# Shaping a minibinder against a ComF family protein

A phenylalanine stands out on one helix of the ComF family protein from Pusillimonas noertemannii, with leucine, methionine and glutamate close by. This patch and a neighbouring proline-containing loop form the site for a 78-residue minibinder.

Target sequence: MLAPAFDRVVAALDYVPPVDQLILQFKNAGKFHHARFMAELLAQAVRHASPQVERITIVLPVPSSRQALRRRGFNPAGEIARQLAARLGLAYRPGLLLRSGEGASQKQLGRAARTGPQAGRYQCVGPVEGAAVAVVDDVLTTGATLHAVAVALKKAGAARVVGLVAARTPYRQD

Starting binder: NIEHAKLLKTFILESKNGIILKIRAFRDLDVPGSYFILVRQKGYGGSARANLVLDNDEDAIKFAERQKDFLKDFLKDY

Co-folded model of the target and the binder:
Amino acid sequence: MLAPAFDRVVAALDYVPPVDQLILQFKNAGKFHHARFMAELLAQAVRHASPQVERITIVLPVPSSRQALRRRGFNPAGEIARQLAARLGLAYRPGLLLRSGEGASQKQLGRAARTGPQAGRYQCVGPVEGAAVAVVDDVLTTGATLHAVAVALKKAGAARVVGLVAARTPYRQD
Amino acid sequence: NIEHAKLLKTFILESKNGIILKIRAFRDLDVPGSYFILVRQKGYGGSARANLVLDNDEDAIKFAERQKDFLKDFLKDY
């Protein structure tokens, strides 16, 4: 069993099984004005999780793929992250984390990409040394995306990675 | 736990196609300033929970009402 690279997850909404249908409906609510309410809920969830959450200094979103961005016109996690950072008085740094194949690097994906489905998909391209970094996503299911992001951030020297998600299902479903 | 919480307010939403959501706001009786919201779909097990740190019961009720309005807009296509 592999330990996740992220240190903690804080969710605006925790789903208790079996709410699969509600989760799917919520995931489709990517409208811009809803990001304001999700950021408000996440700010409350961060306050509730204190002192269990290290002092976060940087907030960034999980990057959307270019295809998803073209379909929606925006990154929902990006809008939540921007508004959350403003509410908490934290640095918003979405450009620190890039998704491979979206213009981040022309280099061939490394050996890490060949060893797992999410491995090497994300690259940290700016300073995070010693920082506690909050990574915003819309829904956490298995944690695979957050794990891959946390690997990239910790390789770049982040001290801690905290996932901030709009909604969380049970981490492991049997 | 609901056994250690006071129910403050219940909101019920119904979509055009019969989806029913119940939104309830609670005060945690064990932890001062701690509140939570439960959202449940009728006919399904489980809930979505949001934890809140607020100054008073009225703020928690207003918070839950904003979430009801958010969910109402979310459900307009259902």
């Amino acid at each position: 069993m592999l330990a996740p690279a992220f240190d903690r997850v804080v969710a605006a909404l925790d789903y208790v099984p079996p709410v699969d249908q509600l989760i799917l409906q919520f995931k489709n609510a990517g409208k811009f004005h809803h990001a304001r309410f999700m950021a408000e809920l996440l700010a409350q969830a961060v306050r509730h999780a204190s002192p269990q959450v290290e002092r976060i200094t940087i907030v960034l979103p999980v990057p959307s793929s270019r295809q998803a961005l073209r379909r929606r016109g925006f990154n929902p996690a990006g809008e939540i992250a921007r508004q959350l950072a403003a509410r908490l008085g934290l640095a918003y740094r979405p450009g620190l984390l890039l998704r491979s194949g979206e213009g981040a690097s022309q280099k061939q994906l490394g050996r890490a990409a060949r060893t797992g489905p999410q491995a090497g998909r994300y690259q940290c391209v700016g300073p995070v040394e010693g920082a506690a970094v909050a990574v915003v996503d819309d829904v956490l299911t298995t944690g695979a995306t957050l794990h891959a992001v946390a690997v990239a951030l910790k390789k770049a020297g982040a001290a801690r990675v905290v996932g901030l998600v709009a909604a969380r299902t049970p981490y492991r479903q049997d | 736990n609901i056994e250690h919480a006071k129910l403050l307010k219940t909101f019920i939403l119904e979509s055009k196609n019969g989806i029913i959501l119940k939104i309830r706001a609670f005060r945690d009786l064990d932890v001062p300033g701690s509140y939570f919201i439960l959202v449940r779909q009728k006919g399904y097990g489980g809930s979505a929970r949001a934890n809140l740190v607020l100054d008073n019961d009225e703020d928690a009720i207003k918070f839950a009402e904003r979430q009801k309005d958010f969910l109402k807009d979310f459900l307009k296509d259902y």

All structures here are computed, and each verdict on binding comes from scoring the modelled interface, not from measurement.

Initially, the binder's helix lays F63 and F70 against the target's helices, with F70 meeting that phenylalanine, F37. The binder's fourth strand runs from target D14 to H48. Each candidate edits the binder and is compared with the current lead, the best design so far.

## 1. A48K and N51H

With A48K and N51H, predicted affinity decreases. In the starting binder, strand residue A48 rests against target Y15, and N51 against target H48. Both replacements are bulkier and may crowd the strand, but the model cannot place this candidate reliably, so the cause is uncertain.

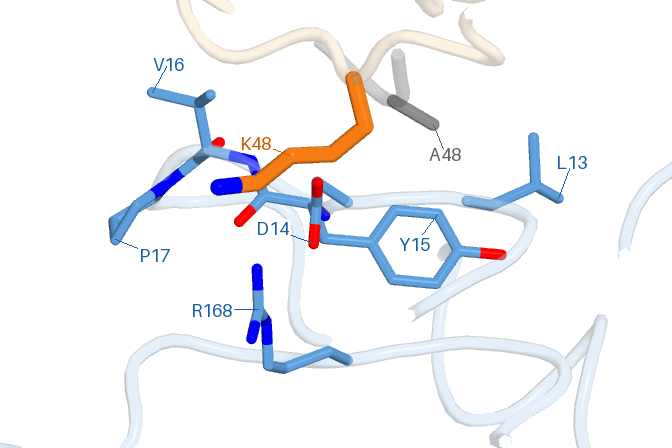
A48K is overlaid on the earlier pose near target Y15 and V16, with the old side chain gray, the new one orange and target residues blue. In every panel, a dashed line is a polar contact in that particular model; the discussion ignores those that don't recur across predictions.

## 2. N1D and G46S

N1D with G46S is expected to enhance affinity greatly. Binder position 1 has no stable target contact either way. In a binder loop, G46 only grazed target V16, P17 and P18, whereas S46 settles against V16.

The pose also shifts. Binder L21 and V39 now meet target P18, and Q41 meets P17, while R49's backbone-to-backbone hydrogen bond with target D14 and F74's contact with target F26 are lost. Serine may steady the loop and help cover the nonpolar prolines, though neither edit is tested alone. This candidate becomes the current lead.

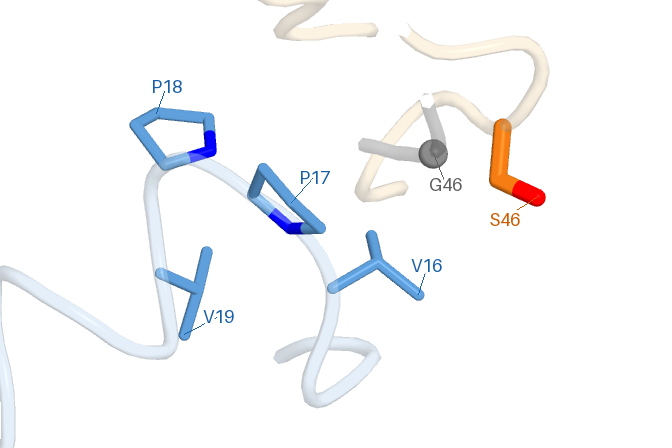
G46S is shown beside target V16, P17, P18 and V19.

## 3. L52T and F63Y

The candidate carrying L52T and F63Y is far less likely to bind, by the model. The lead's strand residue L52 touches target Q44, and its helix residue F63 lies against E40, L41 and Q44. No dependable pose emerges. Threonine offers less nonpolar surface, and tyrosine's hydroxyl may be hard to bury.

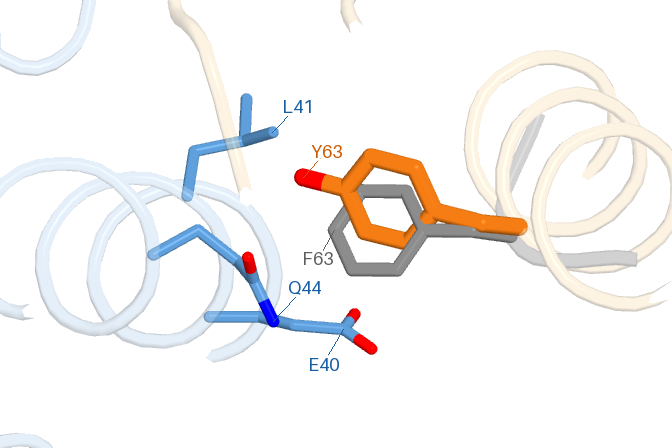
F63Y is superimposed on the earlier pose, next to target E40, L41 and Q44.

## 4. R49K and N51T

Predicted binding is essentially unchanged by R49K and N51T. On the strand, R49's backbone hydrogen bond to target D14 gives way to K49's light contact with A12, L13 and D14. T51 still meets target H48, which gains a hydrogen bond from binder S34. These conservative swaps may roughly balance, and the current lead stays.

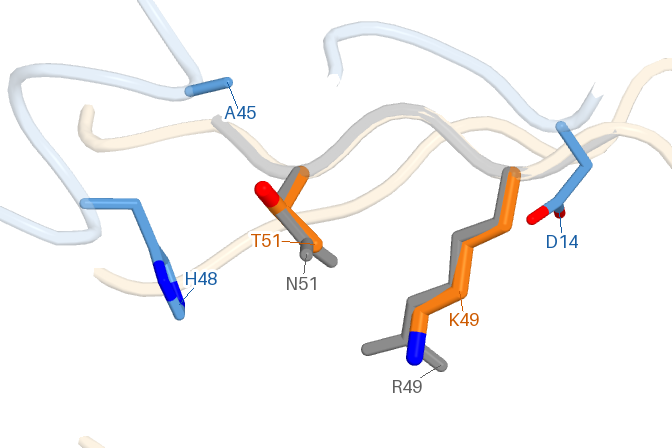
N51T and R49K appear with target D14, A45 and H48.

## 5. Y44S and S46K

Y44S plus S46K is inferior by the score. Shrinking the loop's tyrosine leaves only a glancing contact with target P17, while K46 still reaches V16. The binder helix gains contacts with target F37 and M38 but loses one with H33, along with Q67's hydrogen bond to E40. Uncovering the proline is a plausible cost, since aromatic rings stack well on it.

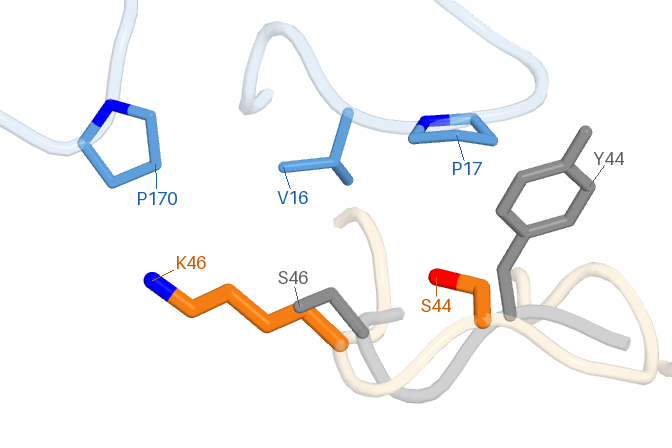
S46K and Y44S are drawn with target V16, P17 and P170.

## 6. A48V and R66Q

Predicted affinity falls sharply with A48V and R66Q. In the lead, A48 skims target L13, D14, V16 and V19, and helix residue R66 forms a salt bridge with target E40. Neutral glutamine cannot keep that charge pair, and valine may crowd the strand. The placement is too uncertain to test either explanation.

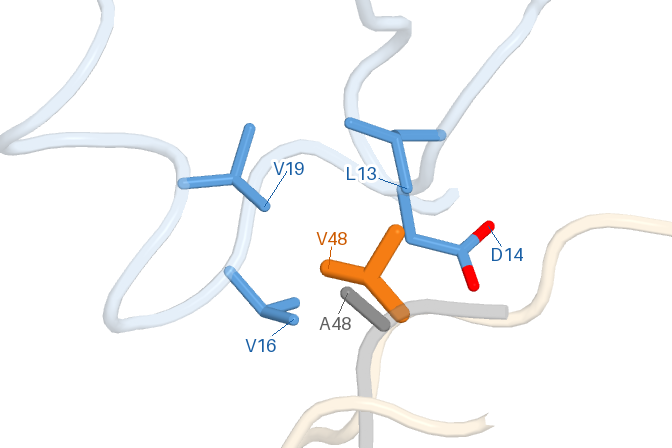
A48V is laid over the earlier pose among target L13, D14, V16 and V19.

## 7. L21M and A50I

Together, L21M and A50I are expected to reduce affinity severely. The lead's L21, on the second strand, covers target P18, while A50, on the fourth, brushes A12, L13 and L41. The model finds no convincing arrangement afterward. A light contact need not mean spare room, and isoleucine may simply be too large.

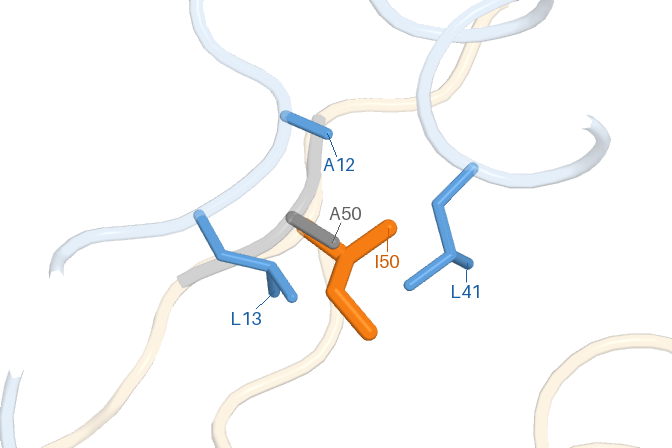
A50I is shown facing target A12, L13 and L41.

## 8. S47H and R49M

S47H combined with R49M is far inferior by the score. Loop residue H47 grazes target D14 and V16, just as serine did. M49 loses the backbone hydrogen bond to D14, but so did K49 without a net penalty. The contacts therefore leave the drop unexplained, although removing positive charge near D14 could contribute.

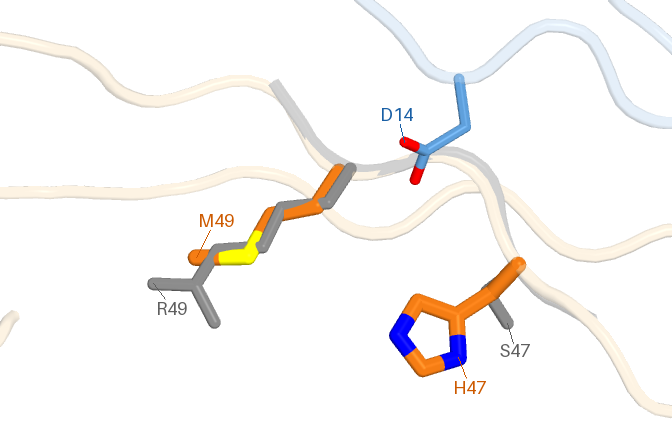
R49M and S47H are pictured around target D14.

## 9. Y44N and F74Y

Under Y44N and F74Y, predicted binding is greatly reduced. The lead's Y44 covers target P17, and F74, on the binder helix, nestles against Q21, L22 and Q25. No trustworthy pose remains. Losing the ring at 44 again is one suspect, and adding a hydroxyl near L22 is another.

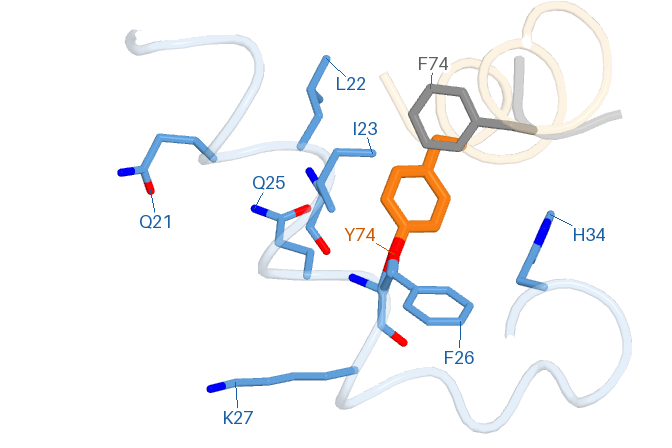
F74Y is displayed with target residues including Q21, L22, Q25 and F26.

## 10. N51D and R66S

By the model, N51D and R66S make binding much less likely. The binder's N51 lay against target H48, and R66 paired with E40. The new placement is unreliable, but both edits make the binder more negative, which may suit a site bearing D14 and E40 poorly.

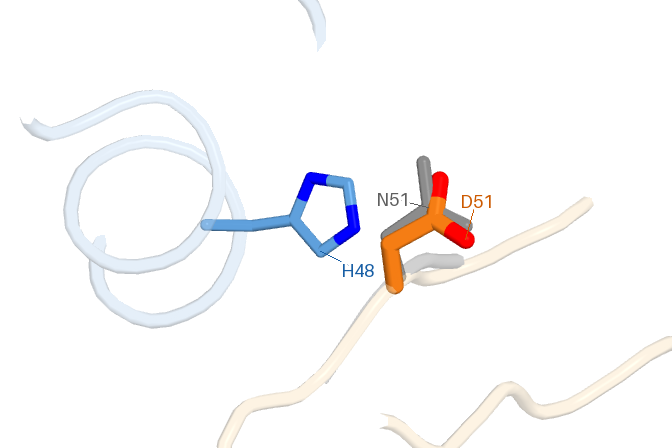
N51D is mapped onto the earlier pose beside target H48.

## 11. L52N and F74H

Predicted affinity decreases steeply with L52N and F74H. Polar groups replace the binder's nonpolar contacts with target Q44 and with Q21, L22 and Q25, respectively. The model settles on no clear complex, so lost hydrophobic packing is only a likely explanation.

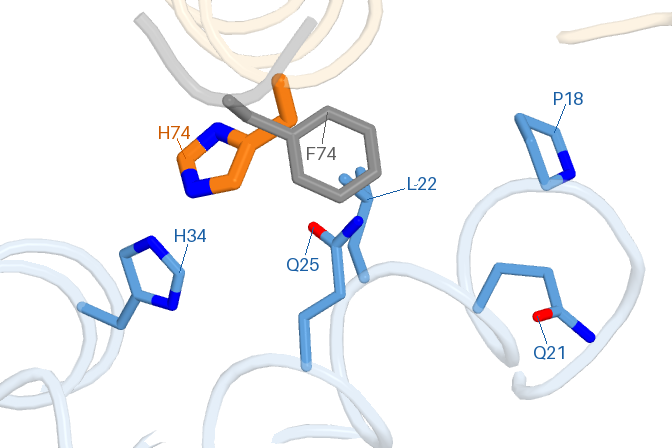
F74H is seen near target P18, Q21, L22, Q25 and H34.

## 12. S46I and S47V

A large loss of affinity is expected from S46I and S47V. The lead's S46 sits against target V16, with S47 lightly touching D14 and V16. Branched side chains could restrict the loop's shape or crowd the target, though the resulting pose is too doubtful to say.

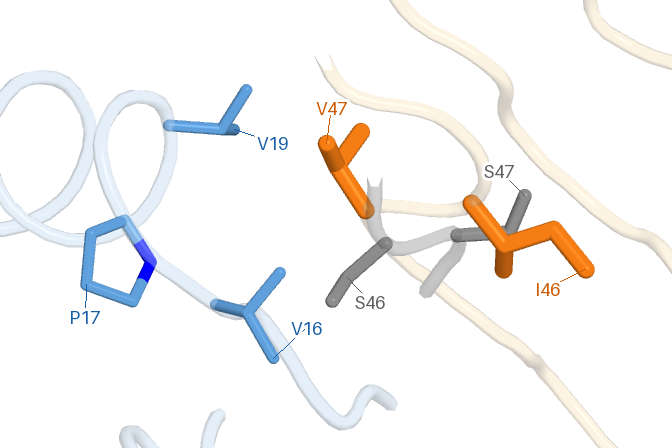
S47V and S46I are shown alongside target V16, P17 and V19.

## 13. L52N and F74L

L52N, now paired with F74L, leaves predicted binding greatly reduced, with no reliable pose. Leucine keeps position 74 nonpolar but lacks the flat ring that met target Q21, L22 and Q25. Because this candidate shares L52N with candidate 11, altering the contact with target Q44 could account for both results.

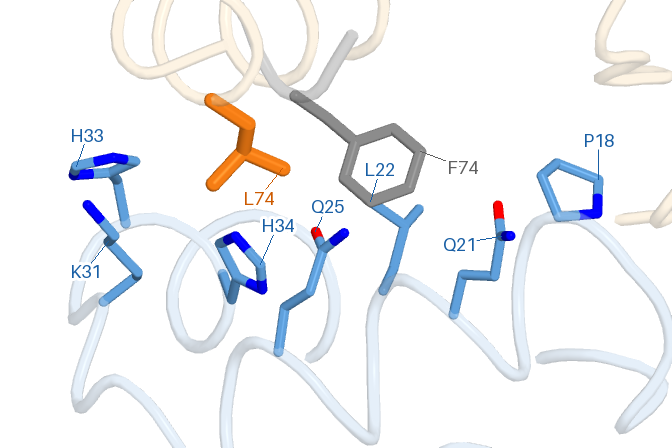
F74L is drawn among target residues including Q21, L22, Q25 and H34.

## 14. V53P and F70H

The V53P and F70H candidate is much inferior by the score. Proline still touches target Q44, R47 and H48, but it lacks a backbone NH, and the strand's hydrogen bond to Q44 disappears. On the helix, F70 spanned target L22, H33, H34 and F37, whereas H70 retains only F37. Either loss could matter.

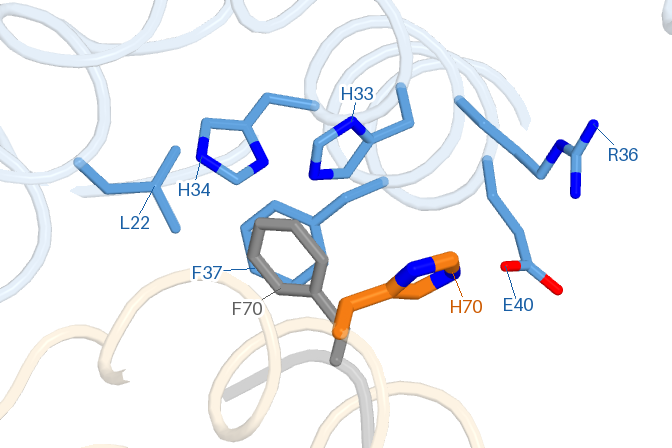
F70H is shown with target L22, H33, H34 and F37.

## 15. P32K and Q67F

With P32K and Q67F, predicted affinity increases. Binder loop position 32 has no lasting target contact before or after. On the helix, Q67 touched target F37 and hydrogen-bonded to E40. F67 gives up that bond and fits against L13, F37 and L41, a nonpolar cluster well suited to an aromatic ring.

Binder F63 and R66 also gain contact with F37, and F70 trades H33 for M38. Those shifts accompanied a loss in candidate 5, so the new ring is the likelier explanation, although it is not tested apart from P32K. This candidate becomes the current lead.

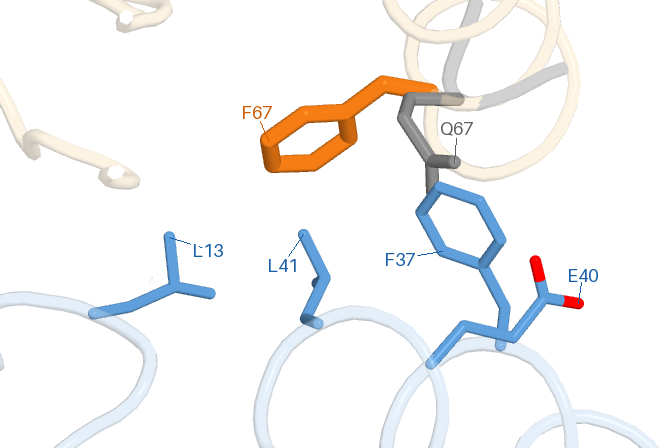
Q67F is pictured with target L13, F37, E40 and L41.

## The final design

The best design overall carries N1D, P32K, G46S and Q67F. The model places it confidently and rates it far more likely to bind than the starting design.

Final binder: DIEHAKLLKTFILESKNGIILKIRAFRDLDVKGSYFILVRQKGYGSSARANLVLDNDEDAIKFAERFKDFLKDFLKDY

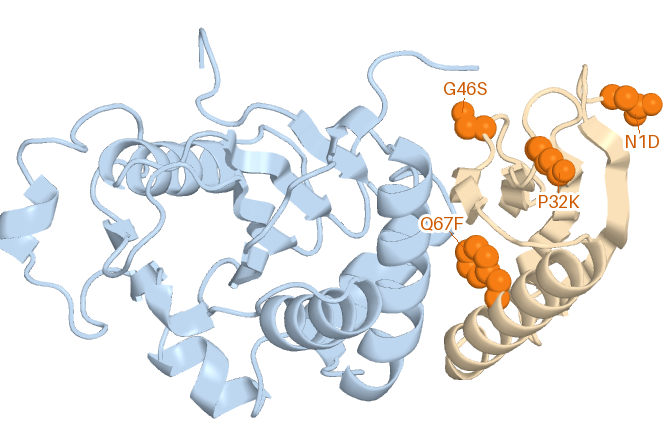
The whole final complex shows the target in pale blue, the binder in pale orange and the changed side chains as orange spheres.

## What this target wants

Since every candidate pairs its edits, individual preferences remain inferences. The predictions favor a row of phenylalanines at binder positions 63, 67, 70 and 74, covering target L13, L22, F37, M38 and L41. Beside them, they favor a positive R66 opposite target E40, with binder D73 hydrogen-bonding to H33 and H34, and Y78 to Q21 and Q25.

Over the target's prolines, they favor nonpolar cover from binder L21, V39 and Y44, with small serines at 46 and 47. Along the fourth strand, they favor alanines at 48 and 50, arginine or lysine at 49, asparagine or threonine at 51, leucine at 52, and a residue at 53 whose backbone can bond to target Q44.

The changes to avoid, according to the model, are added bulk at the small positions, more polar replacements for L52 or the phenylalanines, loss of the Y44 ring or the R66 charge, and proline at 53.